# Reshaping a nanobody against an Edwardsiella DNA breaking-rejoining protein

The target is a DNA breaking-rejoining protein from Edwardsiella.

Target sequence, possibly a single domain: MPEYFAFFIKAKKQSGQQDMLFCCQADSVRVAYSQLYRALTASALHLDDYFTPRRTPLPIGIKLPAEGKLDRAFCRRYHLVGDRWLKRPRPVC

Starting nanobody, numbered sequentially along the chain: QVQLVESGGGLVQAGGSLRLSCAASRRLNPDSVMAWFRQAPGKEREFVAKIVWSSGSTTYGDSVKGRFTISRDKGKNTVYLQMDSLKPEDTAVYYCAAIDFDITEDSMSFKTYWGQGTQVTVSS

Computed backbone of the complex, before any changes:
Amino acid sequence: MPEYFAFFIKAKKQSGQQDMLFCCQADSVRVAYSQLYRALTASALHLDDYFTPRRTPLPIGIKLPAEGKLDRAFCRRYHLVGDRWLKRPRPVC
Amino acid sequence: QVQLVESGGGLVQAGGSLRLSCAASRRLNPDSVMAWFRQAPGKEREFVAKIVWSSGSTTYGDSVKGRFTISRDKGKNTVYLQMDSLKPEDTAVYYCAAIDFDITEDSMSFKTYWGQGTQVTVSS
């Protein structure tokens, strides 16, 4: 029975790149990592700009981004605090 | 842990061709990806081409598609970039990269090794 997996790909601070989330369905975590590998190797990304992917809890109560894609829009709106995805605060003085 | 040595750069007239080589110091893992990037003065490093070591599957940047060809010789641990129909805007330092993936039953990591770069200059 397939499970949902989420992986957080954090950009190194000095890179100027945007963090990404990769979501997929797979029968195992190993198959999920194989899907992530294919997405990363098919991309034009400077992988040196990013930290090692981290498996994260699924966003609870939040619409998941499209499966099988390295998604930046989600990470512009949400950030991971402990084990929970939270909406980013808007900067206000 | 992996040393990369680039060669084949130089000066060439527009419309000409060059072939870059990049030799790795050891046998690459099957999951490895070899890539070429380039950087012109005052610009960010730009993706040029990559090849998955085991399968030979290739990806190209839009600016070089149809003109550049990446290939590999697994026996020599070497990747090549054939550059045809060169334009002055192809002038840059070209960097070889090896992306070493380590995928286990329950984890993934990757590390990038860079060559020193080789200068390609295309005159009009």

All structures and binding outcomes here are computed, and none is measured.

## Mutant 1: I103→W

I103, in the nanobody's CDR3 loop, rests against Y37 on a target helix. With tryptophan in its place, predicted affinity is about the same, and the starting design remains the incumbent, the best so far. W103 spreads across target Y33, S34 and Y37, but covering more surface brings no clear benefit here.

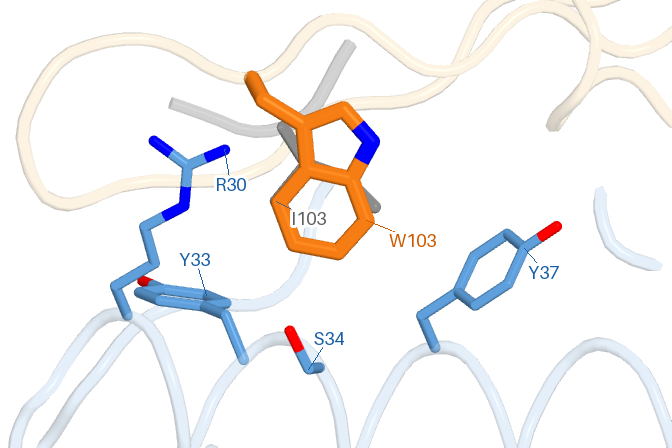
I103→W beside target R30, Y33, S34 and Y37, with the old side chain gray, the new one orange and target residues blue. The close-ups each come from a single predicted structure, whose polar contacts are dashed; the discussion ignores those that don't recur across predictions.

## Mutant 2: T59→Y + M108→Q

T59 in CDR2 only grazes target T41 and A42, while M108 in CDR3 lies against target Y33, L36 and Y37. Predicted affinity falls sharply, and both replacements are dropped. No reliable bound structure emerges. A polar glutamine probably suits that hydrophobic patch badly, though the bulky tyrosine may share the blame.

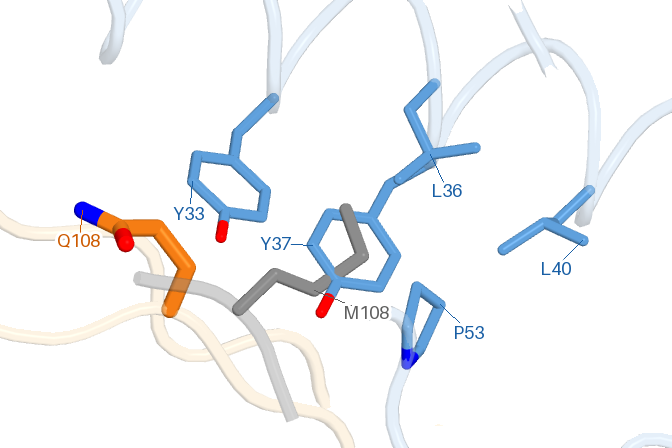
M108→Q with target Y33, L36, Y37, L40 and P53.

## Mutant 3: F101→W

The ring of F101 in CDR3 sits against target Y37, T41 and L47. Enlarging it gives a poorer predicted binder, so the incumbent stays. W101 keeps those neighbors and adds target L40. The contacts do not explain the loss; perhaps the larger ring fits the space awkwardly.

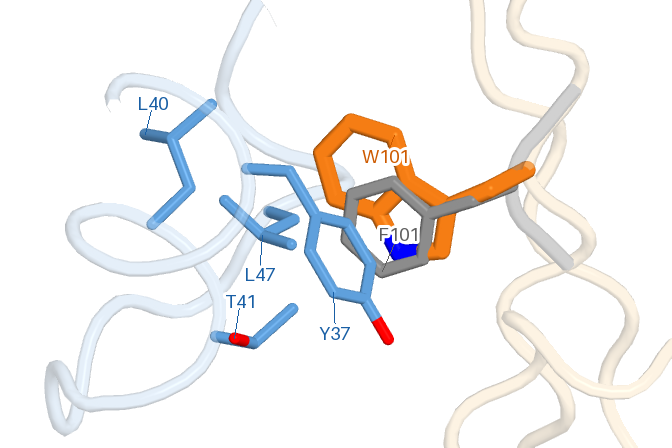
F101→W among target Y37, L40, T41 and L47.

## Mutant 4: I103→F + F110→E

Within CDR3, I103 touches target Y37, and F110 nestles against target L40, L47 and P53. This mutant is expected to be a much weaker binder and is discarded. It cannot be placed on the target with confidence. Burying a charge among leucines and proline is the likelier problem, especially as position 103 has already tolerated an aromatic ring, but neither replacement is tested alone.

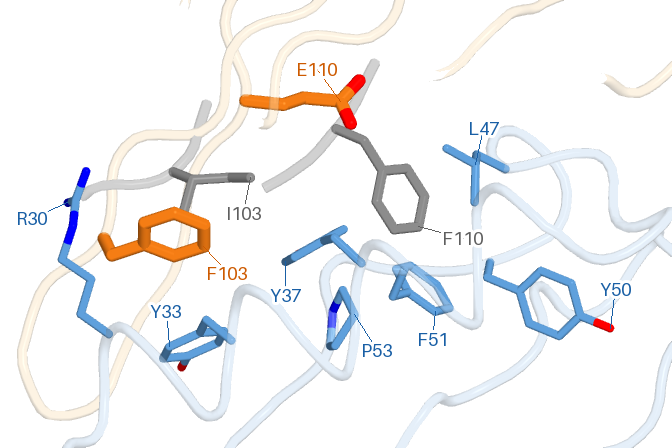
I103→F + F110→E with target R30, Y33, Y37, L47, Y50, F51 and P53.

## Mutant 5: F101→W + S107→T

F101 contacts target Y37, T41 and L47, whereas S107, further along CDR3, merely brushes target Y33. Predicted affinity falls, and the incumbent holds. W101 again reaches target L40, and T107 stays at the margin. Binder K50 now meets target A42, and binder I103 meets target Y33. Since F101→W also loses alone, it probably accounts for the decline.

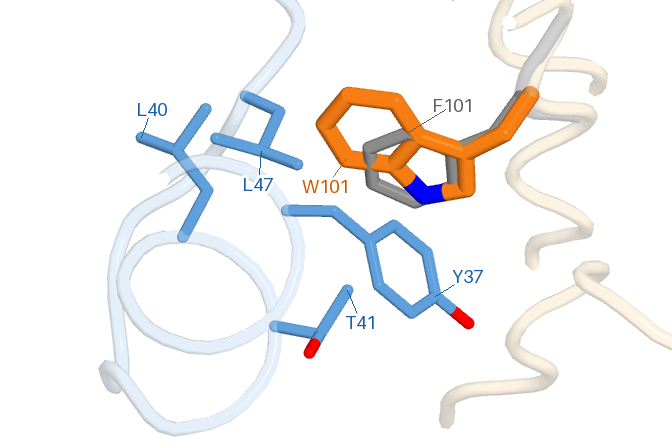
The F101→W replacement with target Y37, L40, T41 and L47.

## Mutant 6: D106→Q

D106 in CDR3 makes only glancing contact with target V29 and Y33. Trading its charge for a longer, neutral amide leaves predicted affinity essentially level, so aspartate stays. Q106 forms a backbone hydrogen bond with target Y33. Such a bond at the edge of an interface may do little more than replace one to water.

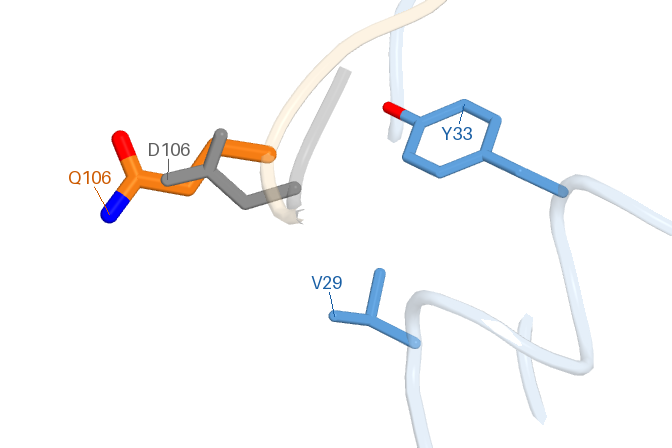
D106→Q near target V29 and Y33.

## Mutant 7: S107→G

Binder S107 scarcely reaches target Y33, and glycine removes its side chain. The mutant is expected to bind about as well as the incumbent and is not adopted. G107 remains peripheral, while binder K50 loses its hydrogen bond to the backbone of target T41. The serine hydroxyl appears dispensable.

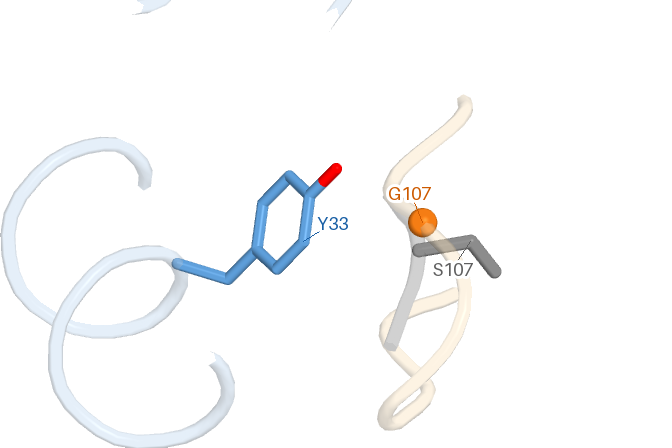
S107→G next to target Y33.

## Mutant 8: K50→E + E105→D

K50 in CDR2 donates hydrogen bonds to the backbone of target T41 and S43, and E105 in CDR3 forms a salt bridge with target R30. The pair makes a far poorer predicted binder and is rejected. No dependable complex is found. Glutamate cannot donate to backbone carbonyls, and the shorter aspartate may not reach the arginine, so either replacement could be responsible.

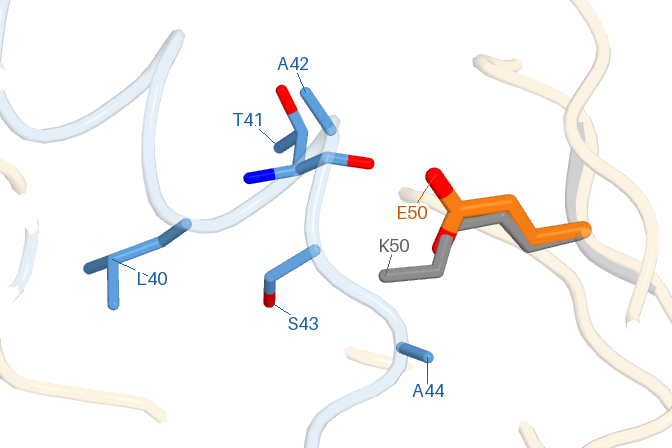
K50→E overlaid on the earlier design's pose, with target L40, T41, A42, S43 and A44.

## Mutant 9: F101→I

Binder F101 spans target Y37, T41 and L47 with a flat ring; isoleucine is smaller and branched. The result is expected to be a weaker binder, and phenylalanine is retained. I101 holds only target Y37. Elsewhere, binder M108 gains target P53, and binder F110 and T112 form hydrogen bonds with target T52 and D48 respectively, while binder S109 leaves T52. These adjustments apparently cannot make up for the lost ring.

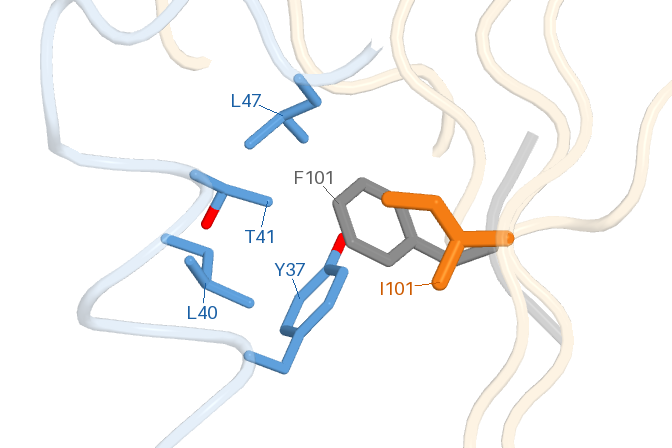
F101→I among target Y37, L40, T41 and L47.

## Mutant 10: S107→L

Leucine replaces binder S107, which lies at the fringe of target Y33. Predicted affinity falls, leaving the incumbent in place. L107 only skims target Y33 and T52. With glycine tolerated here, a plausible reading is that a bulky hydrophobic group finds no pocket or disturbs the loop.

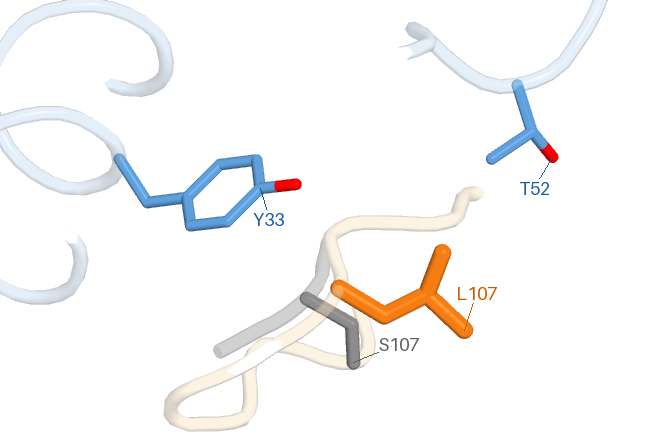
S107→L near target Y33 and T52.

## Mutant 11: F101→L

Binder F101, against target Y37, T41 and L47, now becomes leucine. This is a far poorer predicted binder and is set aside. It has no convincing bound arrangement. Together with the tryptophan and isoleucine results, this suggests that the site selects for phenylalanine's shape as well as its hydrophobicity.

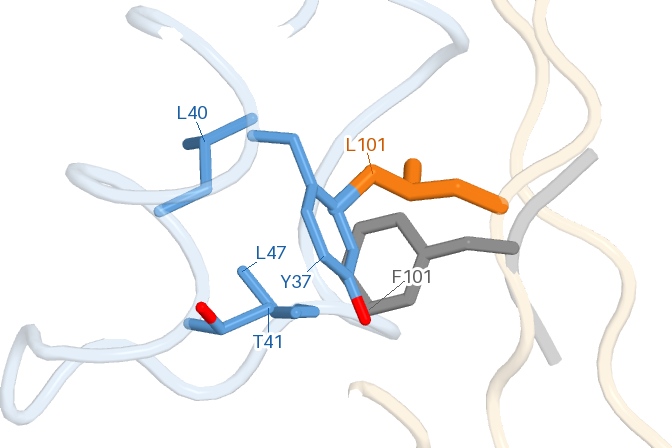
F101→L with target Y37, L40, T41 and L47.

## Mutant 12: F110→W

Binder F110 leans on target L40, L47 and P53. With tryptophan, predicted affinity rises, and this mutant becomes the incumbent. W110 keeps those partners, extends to target loop residues Y50 and T52, and forms a hydrogen bond to the backbone of target L47. Binder M108 also picks up target P53. Unlike the site at position 101, this one seems to have room for an indole, and can use both its broad face and its NH donor.

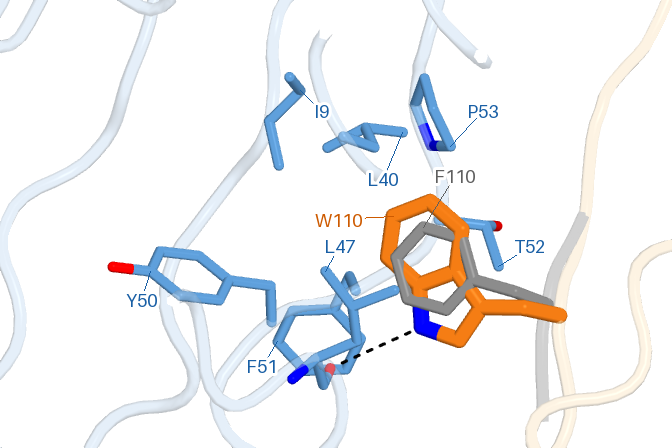
F110→W with target I9, L40, L47, Y50, F51, T52 and P53.

## Mutant 13: D31→R + I103→W

D31 in CDR1 touches target Y37 and makes a backbone hydrogen bond to it; binder I103 rests on the same tyrosine. The mutant is expected to be a stronger binder, and both replacements join W110 in the incumbent.

R31 preserves the aspartate's contacts, and W103 covers target Y33, S34 and Y37. Binder M108 gains target L40, while binder S109 loses target T52. I103→W alone made little difference earlier, so the gain may come from the charge reversal, from the presence of W110, or from the combination.

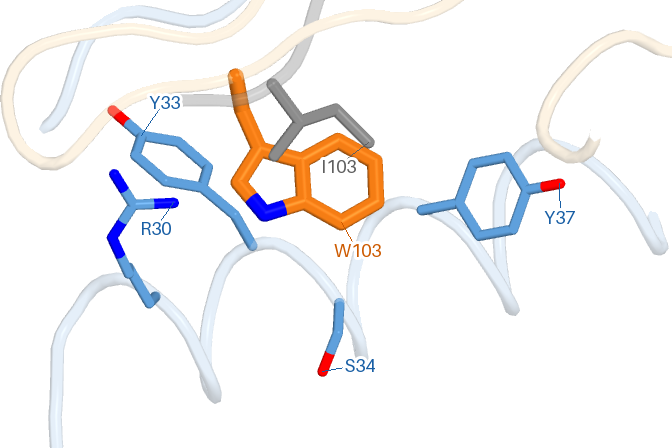
I103→W beside target R30, Y33, S34 and Y37.

## Mutant 14: V52→L + F101→W

V52 in CDR2 hardly touches target Y37 and T41, while binder F101 now contacts target Y37, L40, T41 and L47. Predicted affinity falls, and neither replacement is kept. L52 settles against target T41, and W101 has the same neighbors as phenylalanine. Binder S109 regains target T52, but binder M108 loses target L40. Crowding by W101 would fit its earlier losses, though leucine's share is unknown.

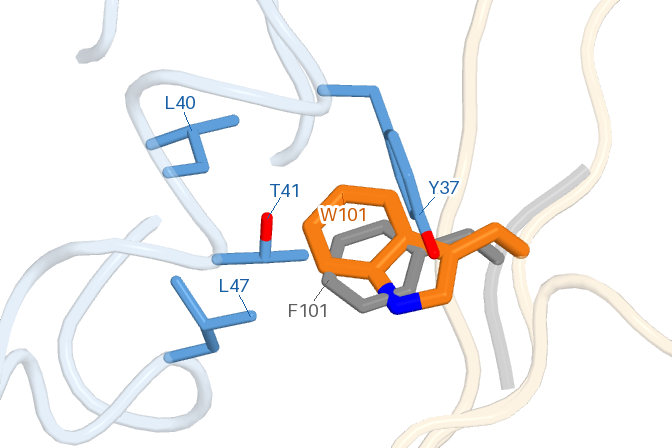
F101→W surrounded by target Y37, L40, T41 and L47.

## Mutant 15: F101→Y + W110→Y

Binder F101 touches target Y37, L40, T41 and L47. Binder W110 covers target L40, L47, Y50, T52 and P53 and bonds to the L47 backbone. Two tyrosines make a much poorer predicted binder, so the incumbent stands.

Y101 keeps the same partners. Y110 gives up packing against target L40 and Y50 and shifts its hydrogen bonding to the backbone of target Y50 and F51. Binder M108 also loses target L40, although binder I99 and S107 gain contacts. Thinner coverage of that leucine or a buried hydroxyl at position 101 could explain the fall.

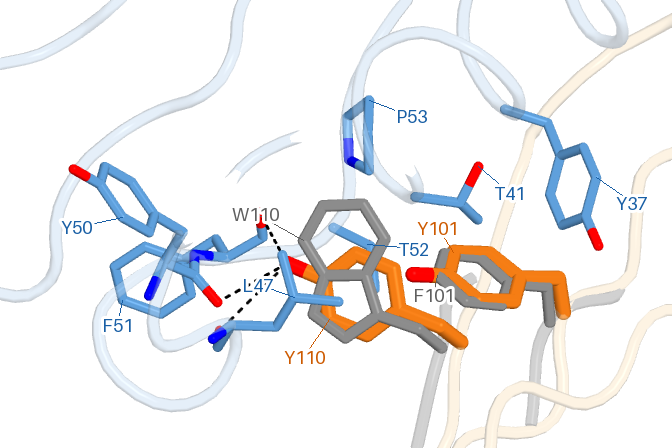
F101→Y + W110→Y with target Y37, T41, L47, Y50, F51, T52 and P53.

## Mutant 16: K50→N + M108→F

In the incumbent, K50 bonds to the backbone of target L40 and S43 and touches target T41. Binder M108 lies across target Y33, L36, Y37, L40 and P53. The mutant is a better predicted binder and takes over as incumbent.

F108 meets the same residues, perhaps filling the patch more snugly with its rigid ring. The shorter N50 forms a hydrogen bond to the backbone of target T41, as does binder T59, which also comes against target A42. Neither replacement can be credited separately.

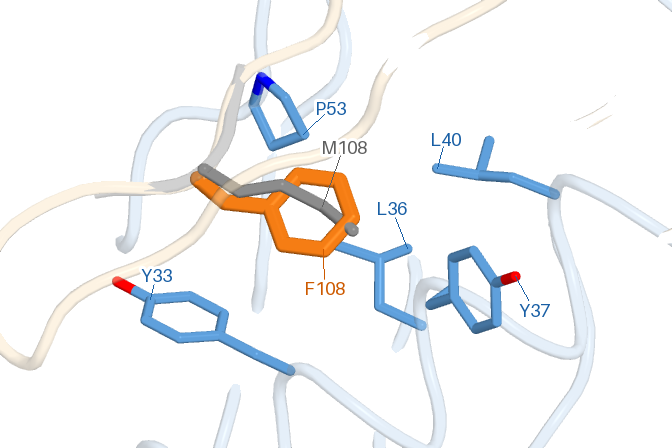
M108→F among target Y33, L36, Y37, L40 and P53.

## Mutant 17: R31→Y + F101→L

Binder R31 holds target Y37 through packing and a backbone hydrogen bond, and binder F101 contacts target Y37, T41 and L47. Predicted affinity falls steeply, and the pair is dropped. The nanobody now sits differently: Y31 meets target R30, V31 and S34, while L101 lies on target Y33 and Y37. Given that F101→L was very costly alone, losing that ring probably unseats the original pose.

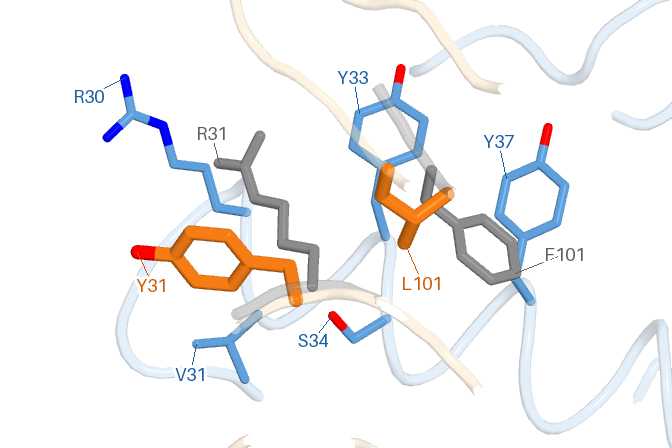
R31→Y + F101→L with target R30, V31, Y33, S34 and Y37, the earlier binder overlaid on the mutant's pose.

## Mutant 18: F108→S

Binder F108 covers target Y33, L36, Y37, L40 and P53. With serine there, the nanobody is expected to be a far weaker binder, and F108 stays. No trustworthy complex is predicted. A small polar side chain presumably leaves the hydrophobic patch unfilled, in line with the loss in the mutant carrying M108→Q.

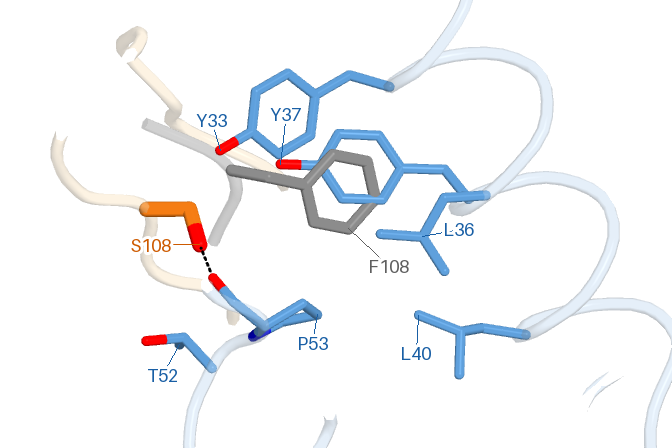
F108→S with target Y33, L36, Y37, L40, T52 and P53.

## Mutant 19: S107→D

Aspartate puts a negative charge at binder S107, in faint contact with target Y33. Predicted affinity hardly moves, and the incumbent is retained. D107 is just as peripheral, which suggests a largely exposed position that accepts small or polar residues.

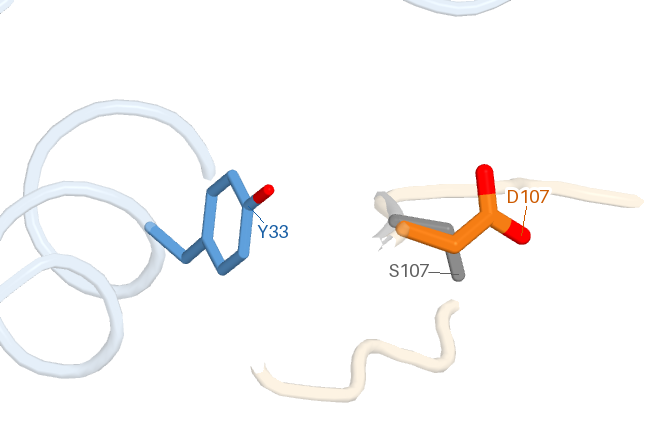
S107→D next to target Y33.

## What this target wants from a binder

The best design is mutant 16, carrying D31→R + K50→N + I103→W + M108→F + F110→W. It is a far better predicted binder than the start, and its interface is modelled with confidence.

Final sequence: QVQLVESGGGLVQAGGSLRLSCAASRRLNPRSVMAWFRQAPGKEREFVANIVWSSGSTTYGDSVKGRFTISRDKGKNTVYLQMDSLKPEDTAVYYCAAIDFDWTEDSFSWKTYWGQGTQVTVSS

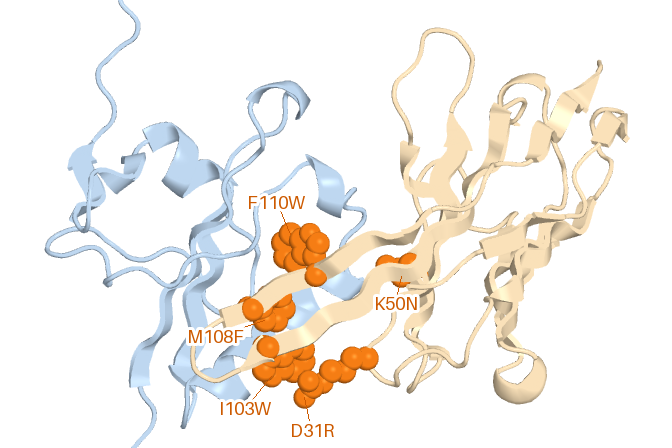
The whole final complex, with the target pale blue, the binder pale orange and side chains that differ from the start as orange spheres.

The predictions favor an aromatic CDR3 laid over the target's hydrophobic surface from Y33 to P53, with each ring matched to its site. Binder position 101 prefers phenylalanine against target Y37, T41 and L47. Position 110 does best with tryptophan, which combines broad packing with a hydrogen bond to the target backbone. Position 108 calls for a large hydrophobic residue, phenylalanine in the best design.

Around this core, the favored design has R31 and W103 against target Y37, and a hydrogen-bond donor at position 50 facing the target backbone, though these gains appear only in paired replacements. Binder F37, R45, F47, T112 and W114 contact the target stretch from A44 to D48, but their importance is untested.

The predictions argue against larger or aliphatic replacements at binder position 101, polar residues at 108 and leucine at 107. Negative charge at 50 or 110 is also suspect, on the evidence of paired replacements. Extra contacts alone are a poor guide to predicted affinity, and the shape and chemistry of each side chain appear to matter more.